# A helical minibinder against a DinB family protein

The starting design was a 69-residue minibinder with three helices, directed at a DinB family protein from Chloroflexota, or possibly one domain of it. Every structure and binding outcome described here was computed, and none was measured.

Target: MTLPQPLADVLAVLASTPTTLAHLVAEADDARLDDADREGWTPRLWLAWFRDEEVLALRPGLERMLAEPEPVLHVLDRAAWPAGRHRTRDRKEHILADFALHRQSTLAIVRALEPRHLERRGLLAGEPVTVAAYLEGWAAHDLARVRRLEAALGETLADVLERRRRMVEEYRRVDEG

Starting binder: LSEEMKKLFELLDDADPDDEDDLEEVQEAFDELKDRIEEIIENTDNEDIIEWLESILEFYKMLINALKQ

Co-folded model of the target and the binder:
Amino acid sequence: MTLPQPLADVLAVLASTPTTLAHLVAEADDARLDDADREGWTPRLWLAWFRDEEVLALRPGLERMLAEPEPVLHVLDRAAWPAGRHRTRDRKEHILADFALHRQSTLAIVRALEPRHLERRGLLAGEPVTVAAYLEGWAAHDLARVRRLEAALGETLADVLERRRRMVEEYRRVDEG
Amino acid sequence: LSEEMKKLFELLDDADPDDEDDLEEVQEAFDELKDRIEEIIENTDNEDIIEWLESILEFYKMLINALKQ
């Protein structure tokens, strides 16, 4: 079965997110990862949020929509989440690996979907949403969470990639000279 | 909500950025999605759902801006 083109675009976003996170934090040490904003959020907490929201809400929501008629979808309380967890000591490599593994499981489910599955529905704050709309919202949510991490780090993915490109050019010039 | 999102996504996928009628169709569909999302937000106190819905609007704003460039 060939995936519909809009779903293929959603899959591309979902599949790229683990790599984006890894790039953004590759050079971040623990001091940078634990530098809190005025609201107490750190880059480490944003990484852990990616992992926890995937496992505790987003993928279970998809699974339930496929197994049940119109389930009420659970949404984690982001404001309360940091106070109720004990994961400020998580290592970035472990968070990244756990998230990537869970996202692989999510992608396996999405890639196996048939057109009839895309029409199944759940209730998000009383609003009926199809699996298709839920996945599109998930892609949007990934991008929004990436922007939150970028803000917490004080640089964008484009900034990181440009810095690496300049360092490679400088190394090559020095090595040749 | 799903109908508005599907309509906008399909219009964005098909739009010719040099065709003013296509751009107008995209903008009208976005305005319909925005109106629907604002209606849902007015009927919920759940701030995490509000943020989810706002991220959908920001996503489509970015796609529309990219189309116009």
């Amino acid at each position: 079965m060939t995936l519909p083109q809009p779903l293929a675009d959603v899959l591309a976003v979902l599949a790229s997110t683990p790599t984006t996170l890894a790039h953004l934090v590759a050079e971040a040490d623990d001091a940078r990862l634990d530098d809190a904003d005025r609201e107490g959020w750190t880059p480490r907490l944003w990484l852990a949020w990616f992992r926890d929201e995937e496992v505790l809400a987003l993928r279970p929501g998809l699974e339930r929509m496929l197994a049940e008629p119109e389930p009420v979808l659970h949404v984690l309380d982001r404001a309360a989440w940091p106070a109720g967890r004990h994961r400020t000591r998580d290592r970035k490599e472990h968070i990244l690996a756990d998230f990537a593994l869970h996202r692989q499981s999510t992608l396996a489910i999405v890639r196996a979907l048939e057109p009839r599955h895309l029409e199944r529905r759940g209730l998000l704050a009383g609003e009926p949403v199809t699996v298709a709309a839920y996945l599109e919202g998930w892609a949007a949510h990934d991008l929004a969470r990436v922007r939150r991490l970028e803000a917490a780090l004080g640089e964008t993915l484009a900034d990181v990639l440009e810095r690496r490109r300049r360092m490679v050019e400088e190394y090559r010039r020095v090595d040749e000279g | 909500l799903s109908e508005e999102m599907k309509k906008l996504f399909e219009l964005l996928d098909d739009a010719d950025p040099d065709d003013e009628d296509d751009l107008e169709e995209v903008q009208e569909a976005f305005d319909e999605l925005k109106d629907r999302i604002e209606e849902i937000i007015e009927n919920t106190d759940n701030e995490d759902i509000i943020e989810w819905l706002e991220s959908i609007l920001e996503f489509y704003k970015m796609l529309i801006n990219a189309l116009k460039q």

Binder helix 3 lay along a largely helical surface of the target, with W52 set among target L58, L124, Y134, G137, W138 and H141. Further along that helix, binder I56 rested on target G137, and binder F59 on target A140 and L143. The N-terminus and helix 2 met a target strand around E127. Each mutant was built on the best design so far, called the template, and compared with it.

## Helix 1 and the face of helix 3

The first swap was D13→W in binder helix 1, where the aspartate had only grazed target Q5. Predicted binding was reduced. The mutant had no reliable pose, and so faint an original contact did not explain the drop. The starting design remained the template.

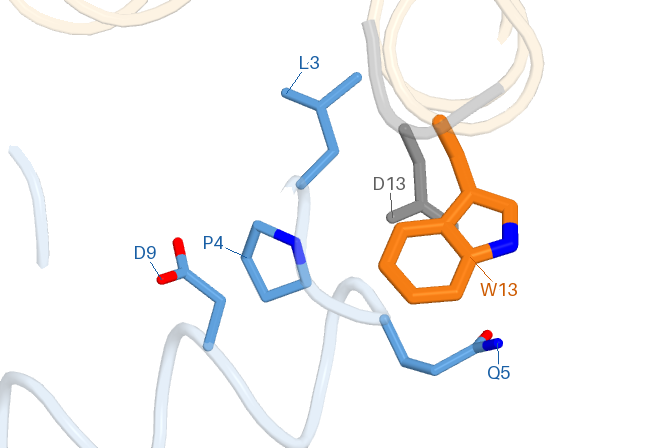
Binder swap D13→W near target L3, P4, Q5 and D9, with the old side chain in gray, the new one in orange and target residues in blue. Throughout, dashed lines are the polar contacts of just the one model drawn; the text counts only contacts that most of the models share.

In M5→V/I49→V/E58→L, binder M5 had rested on target A133 and E136, binder I49 had covered target V75, L124 and A125, and binder E58 had no lasting contact. According to the prediction, this mutant bound worse than the template. It could not be placed with confidence. Both valines shortened nonpolar side chains that had reached the target, which may have loosened the packing, although no swap was tested alone.

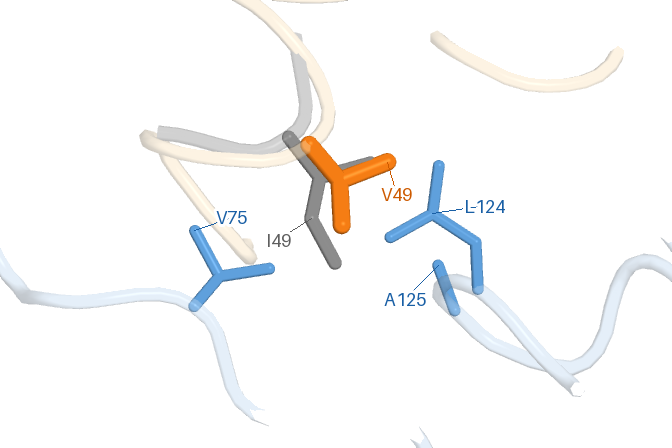
Binder swap I49→V beside target V75, L124 and A125, with the mutant laid onto the template's pose.

D13→K/W52→L/M62→Y changed the tryptophan seated between target L58, L124, Y134, G137, W138 and H141, along with binder residues that brushed target Q5 and L143. Once these swaps were made, the modelled interaction was weakened. No dependable pose emerged. Leucine cannot fill the space of an indole ring, making W52→L the likeliest cause among the three.

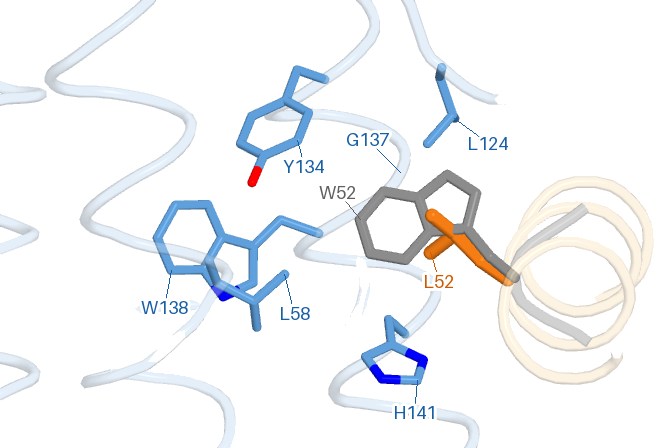
Binder swap W52→L among target L58, L124, Y134, G137, W138 and H141.

D48→E/I49→R/Y60→L lay entirely in helix 3. Binder D48 had packed against target R78 and hydrogen-bonded to its backbone, close to the like charge of target D77. Binder I49 had covered the target's V75/L124/A125 patch, and binder Y60 had hydrogen-bonded to target E136. Computed binding after these swaps fell sharply. The pose was uncertain, but putting a charge on a nonpolar patch and removing the tyrosine hydroxyl could both have contributed.

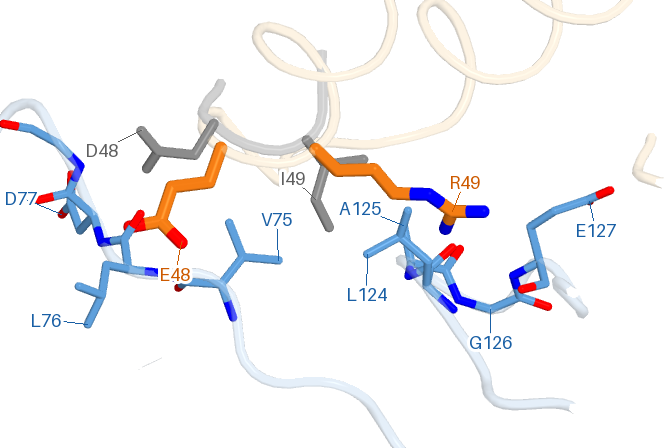
Binder swaps D48→E/I49→R near target V75, D77, R78, L124 and A125, with the mutant laid onto the template's pose.

S55→V replaced a binder serine that lay just within reach of target A140, H141 and A144. The prediction had this mutant binding about as well as the template. Valine packed against all three residues, while binder W52 gained hydrogen bonding to target H141 and lost its packing on target L58 and W138. The gains and losses may have cancelled, and the swap was not kept.

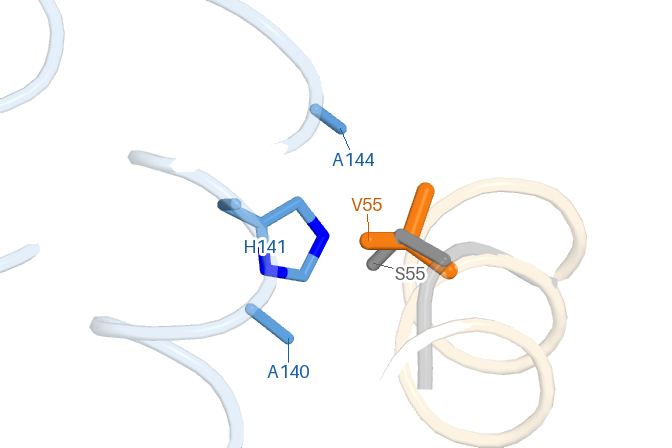
Binder swap S55→V facing target A140, H141 and A144.

## Around the target's E127 strand

In L1→K/D13→H/T44→F, binder L1 had leaned on target E127 and made a backbone hydrogen bond to it. Binder D13 had skimmed target Q5, and T44, in a binder loop, had no steady partner. With the swaps in place, the predicted interaction was severely undermined. There was no trustworthy pose. Lysine might have paired with the glutamate, and the old contacts did not account for so large a loss.

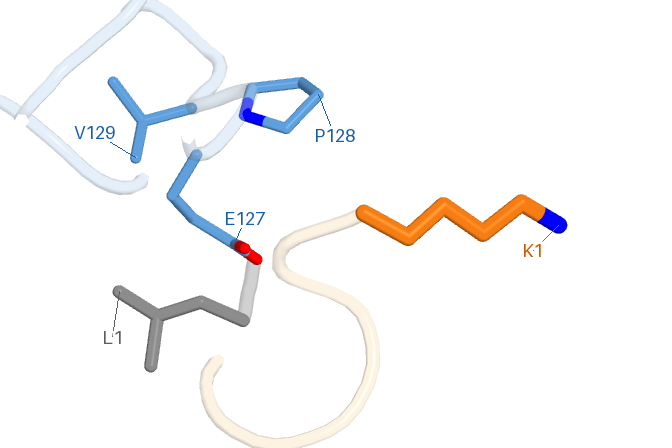
Binder swap L1→K near target E127, P128 and V129, with the mutant laid onto the template's pose.

L1→Y/M5→L/I56→M altered the binder residues lying on target E127, on A133 and E136, and on G137, respectively. Expected binding after these swaps was lower. The model settled on no clear pose. All three side chains stayed largely hydrophobic, so shape may have mattered here, though the position responsible was unknown.

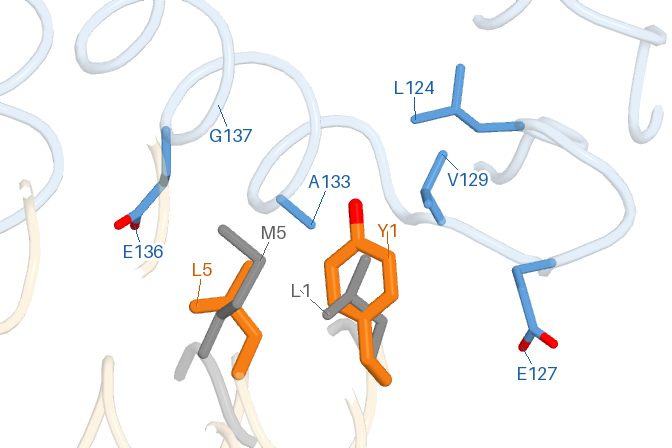
Binder swaps L1→Y/M5→L near target E127, V129, A133 and E136.

R36→D reversed the charge of a residue in binder helix 2 that had formed a salt bridge with target E127. By the prediction, the mutant bound less well than the template. Its placement was unreliable, but this single swap suggested a simple reading: an attraction to the glutamate had been removed and a like charge put in its place. The starting design was still the template.

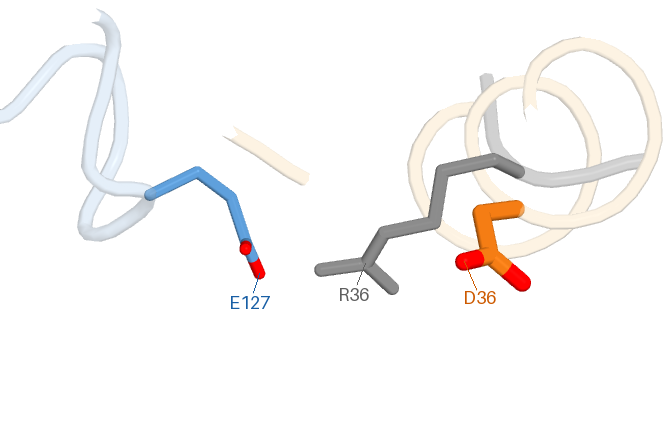
Binder swap R36→D opposite target E127.

## The ends of helix 3 and the edge of helix 1

I49→F/S55→A/M62→D changed the binder isoleucine on target V75, L124 and A125, the serine near target A140, H141 and A144, and the methionine that grazed target L143. Once these swaps were made, the modelled interaction was greatly strengthened. Binder F49 covered the same patch, A55 packed on target A140, and D62 formed a salt bridge with target R147, while binder W52 lost contact with target L58. A broader nonpolar side chain, a compact fit against the target helix and a new charge pair could each have helped. All three were carried forward as the new template.

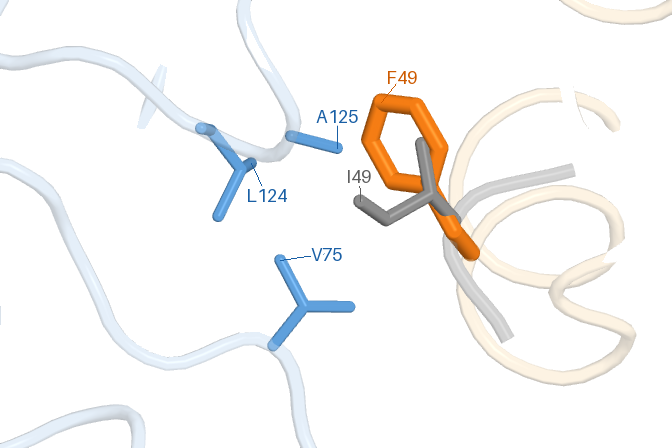
Binder swap I49→F against target V75, L124 and A125.

D13→W was tried on this template, where the binder aspartate lightly touched target Q5 and P6. Predicted binding dropped steeply. The tryptophan packed on both residues, but the pose shifted: binder D48 lost a salt bridge with target R78, and binder F49 left target V75. The added contact at the edge seemed to have come at the expense of helix 3.

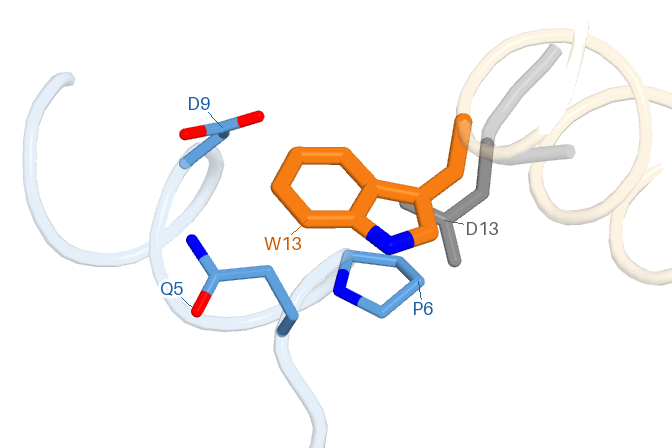
Binder swap D13→W beside target Q5, P6 and D9.

R36→H/F49→H/D62→S replaced the binder's salt-bridge partners for target E127 and R147, together with the phenylalanine on target V75, L124 and A125. According to the prediction, this mutant bound far worse than the template. No convincing pose was found. Histidine is mostly neutral and is more polar than phenylalanine, so the mutant probably gave up both charge pairs and some hydrophobic packing at once.

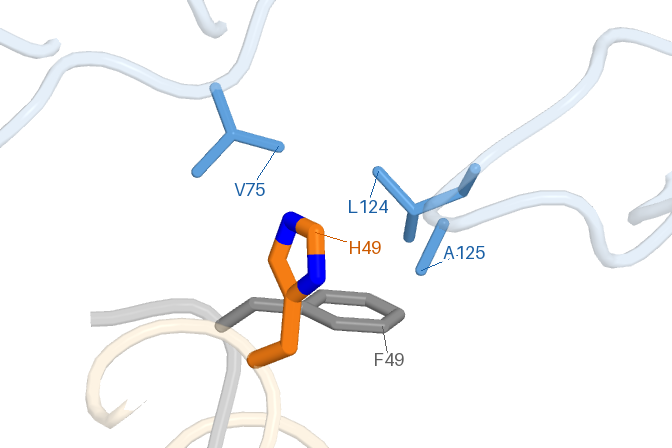
Binder swap F49→H at target V75, L124 and A125.

N46→S shortened a residue in the binder loop before helix 3 that had brushed target V75 and L76. With this swap made, the computed interaction was strengthened. Serine kept only a faint contact with target V75, and binder F49 gained packing on target E127. The smaller side chain may have let the start of helix 3 settle differently, though the contacts offered little more explanation. This mutant became the template.

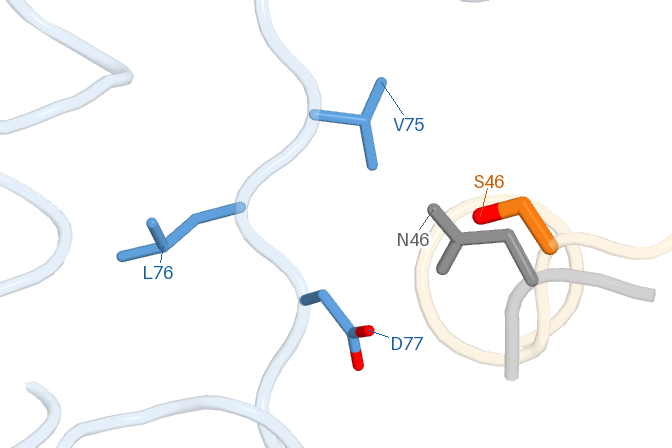
Binder swap N46→S near target V75, L76 and D77.

## The rim of the interface

In S2→K/E51→F/E58→D, binder S2 had packed on target T130 and hydrogen-bonded to its backbone. Binder E51 had formed salt bridges with target R78 and R148, and binder E58 had just reached target R147. Predicted binding after these swaps was much reduced.

Binder K2 packed along target P128, V129 and T130, with a backbone hydrogen bond to P128, but also met the like charge of target R121. Binder F51 packed on target H141, A144, R145 and R148, binder D58 paired with target R147, and binder Y60 gained packing on target E136. The lost E51 salt bridges and the repulsion at K2 plausibly outweighed these additions.

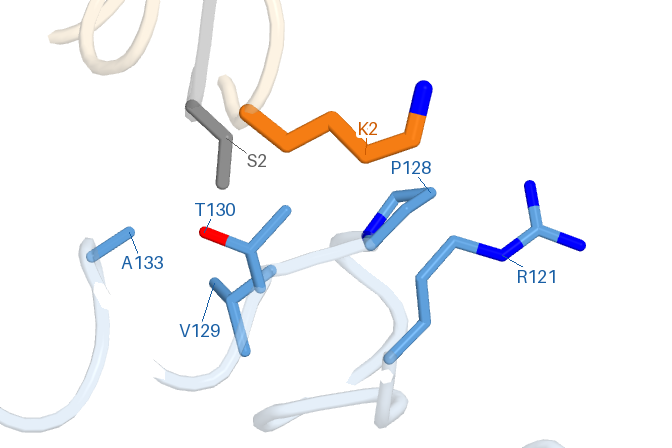
Binder swap S2→K near target R121, P128, V129 and T130.

D13→W was then made on the template carrying S46, again replacing slight contacts with target Q5 and P6. The mutant was predicted to bind far worse than the template. The binder took a different pose, with W13 packing on target P18 and A100 and hydrogen-bonding to target T19. Taken with the earlier attempts, this suggested that a bulky ring here unsettled the original binding mode.

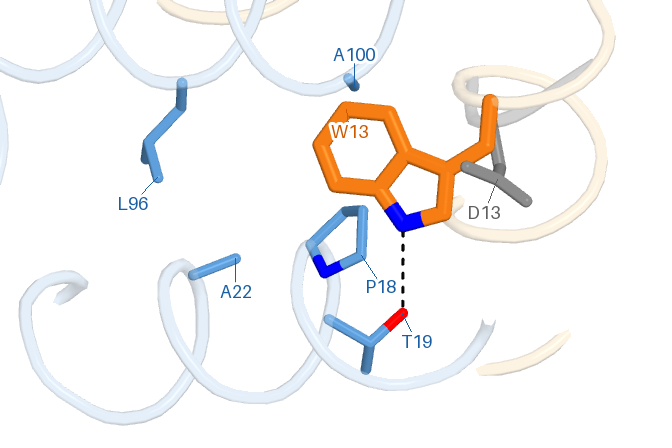
Binder swap D13→W near target P18, T19 and A100, with the old binder laid onto the new pose.

In E3→K/F9→R/D48→F, binder E3 had no steady contact, and binder F9 had packed on target P6 and E136. Binder D48 had made a salt bridge and a hydrogen bond with target R78 while pressed against the like-charged target D77. Once these swaps were made, the modelled interaction was stronger.

Binder R9 packed on target P6, hydrogen-bonded to its backbone and formed salt bridges with target D9 and E136. Binder F48 gave up target R78 for V75 and L124. K3 still had no regular partner, but binder K6 gained a salt bridge with target E119. Better charge matching on helix 1 and fuller cover of the nonpolar patch were plausible reasons, though their shares could not be separated. All three swaps were kept.

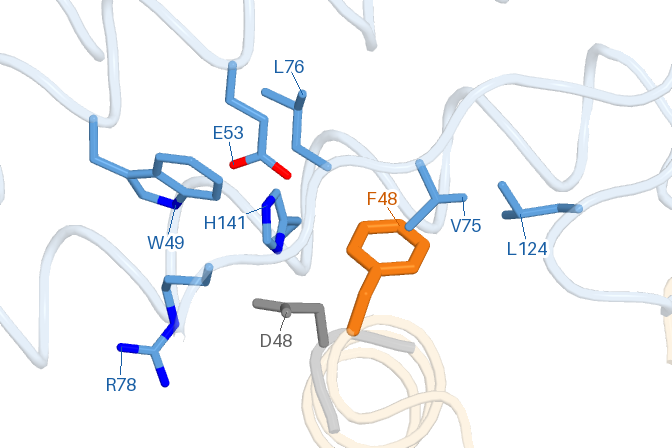
Binder swap D48→F near target V75, L76, R78 and L124.

## The interface as a whole

That mutant was the best design overall, carrying E3→K/F9→R/N46→S/D48→F/I49→F/S55→A/M62→D. Its interface was modelled with confidence, and it was predicted to bind far better than the start.

Final binder: LSKEMKKLRELLDDADPDDEDDLEEVQEAFDELKDRIEEIIENTDSEFFIEWLEAILEFYKDLINALKQ

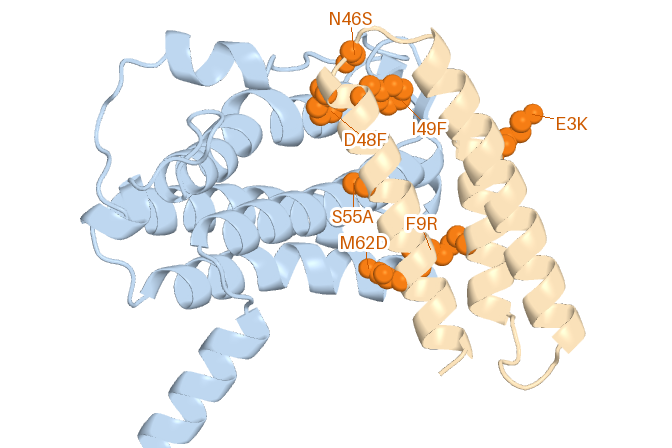
The final complex, with the target in pale blue, the binder in pale orange and the side chains that differ from the start as orange spheres.

The predictions favored a nonpolar face on binder helix 3: tryptophan at 52 beside target Y134, W138 and H141, and phenylalanines at 48 and 49 over the V75/L124/A125 patch. Binder A55, I56 and F59 continued that face along target G137, A140 and L143, with M5 joining from helix 1 and a small serine preferred at loop position 46. Apart from N46→S, the successful swaps came in groups, so their individual value remained uncertain.

Around that face, the predictions favored complementary charges and hydrogen bonds. Binder R36 paired with target E127, E51 with target R78 and R148, R9 with target D9 and E136, and K6 with target E119. Binder S2 and Y60 offered hydroxyls to target T130 and E136. Binder D62 was retained, but its salt bridge with target R147 was not among the final contacts.

The clearest changes to avoid were tryptophan at binder position 13 and aspartate at 36, each predicted to weaken binding on its own. Combined swaps also argued, less firmly, against shrinking W52, putting a smaller or polar side chain at 49, removing the charge at 51, or placing a lysine near target R121.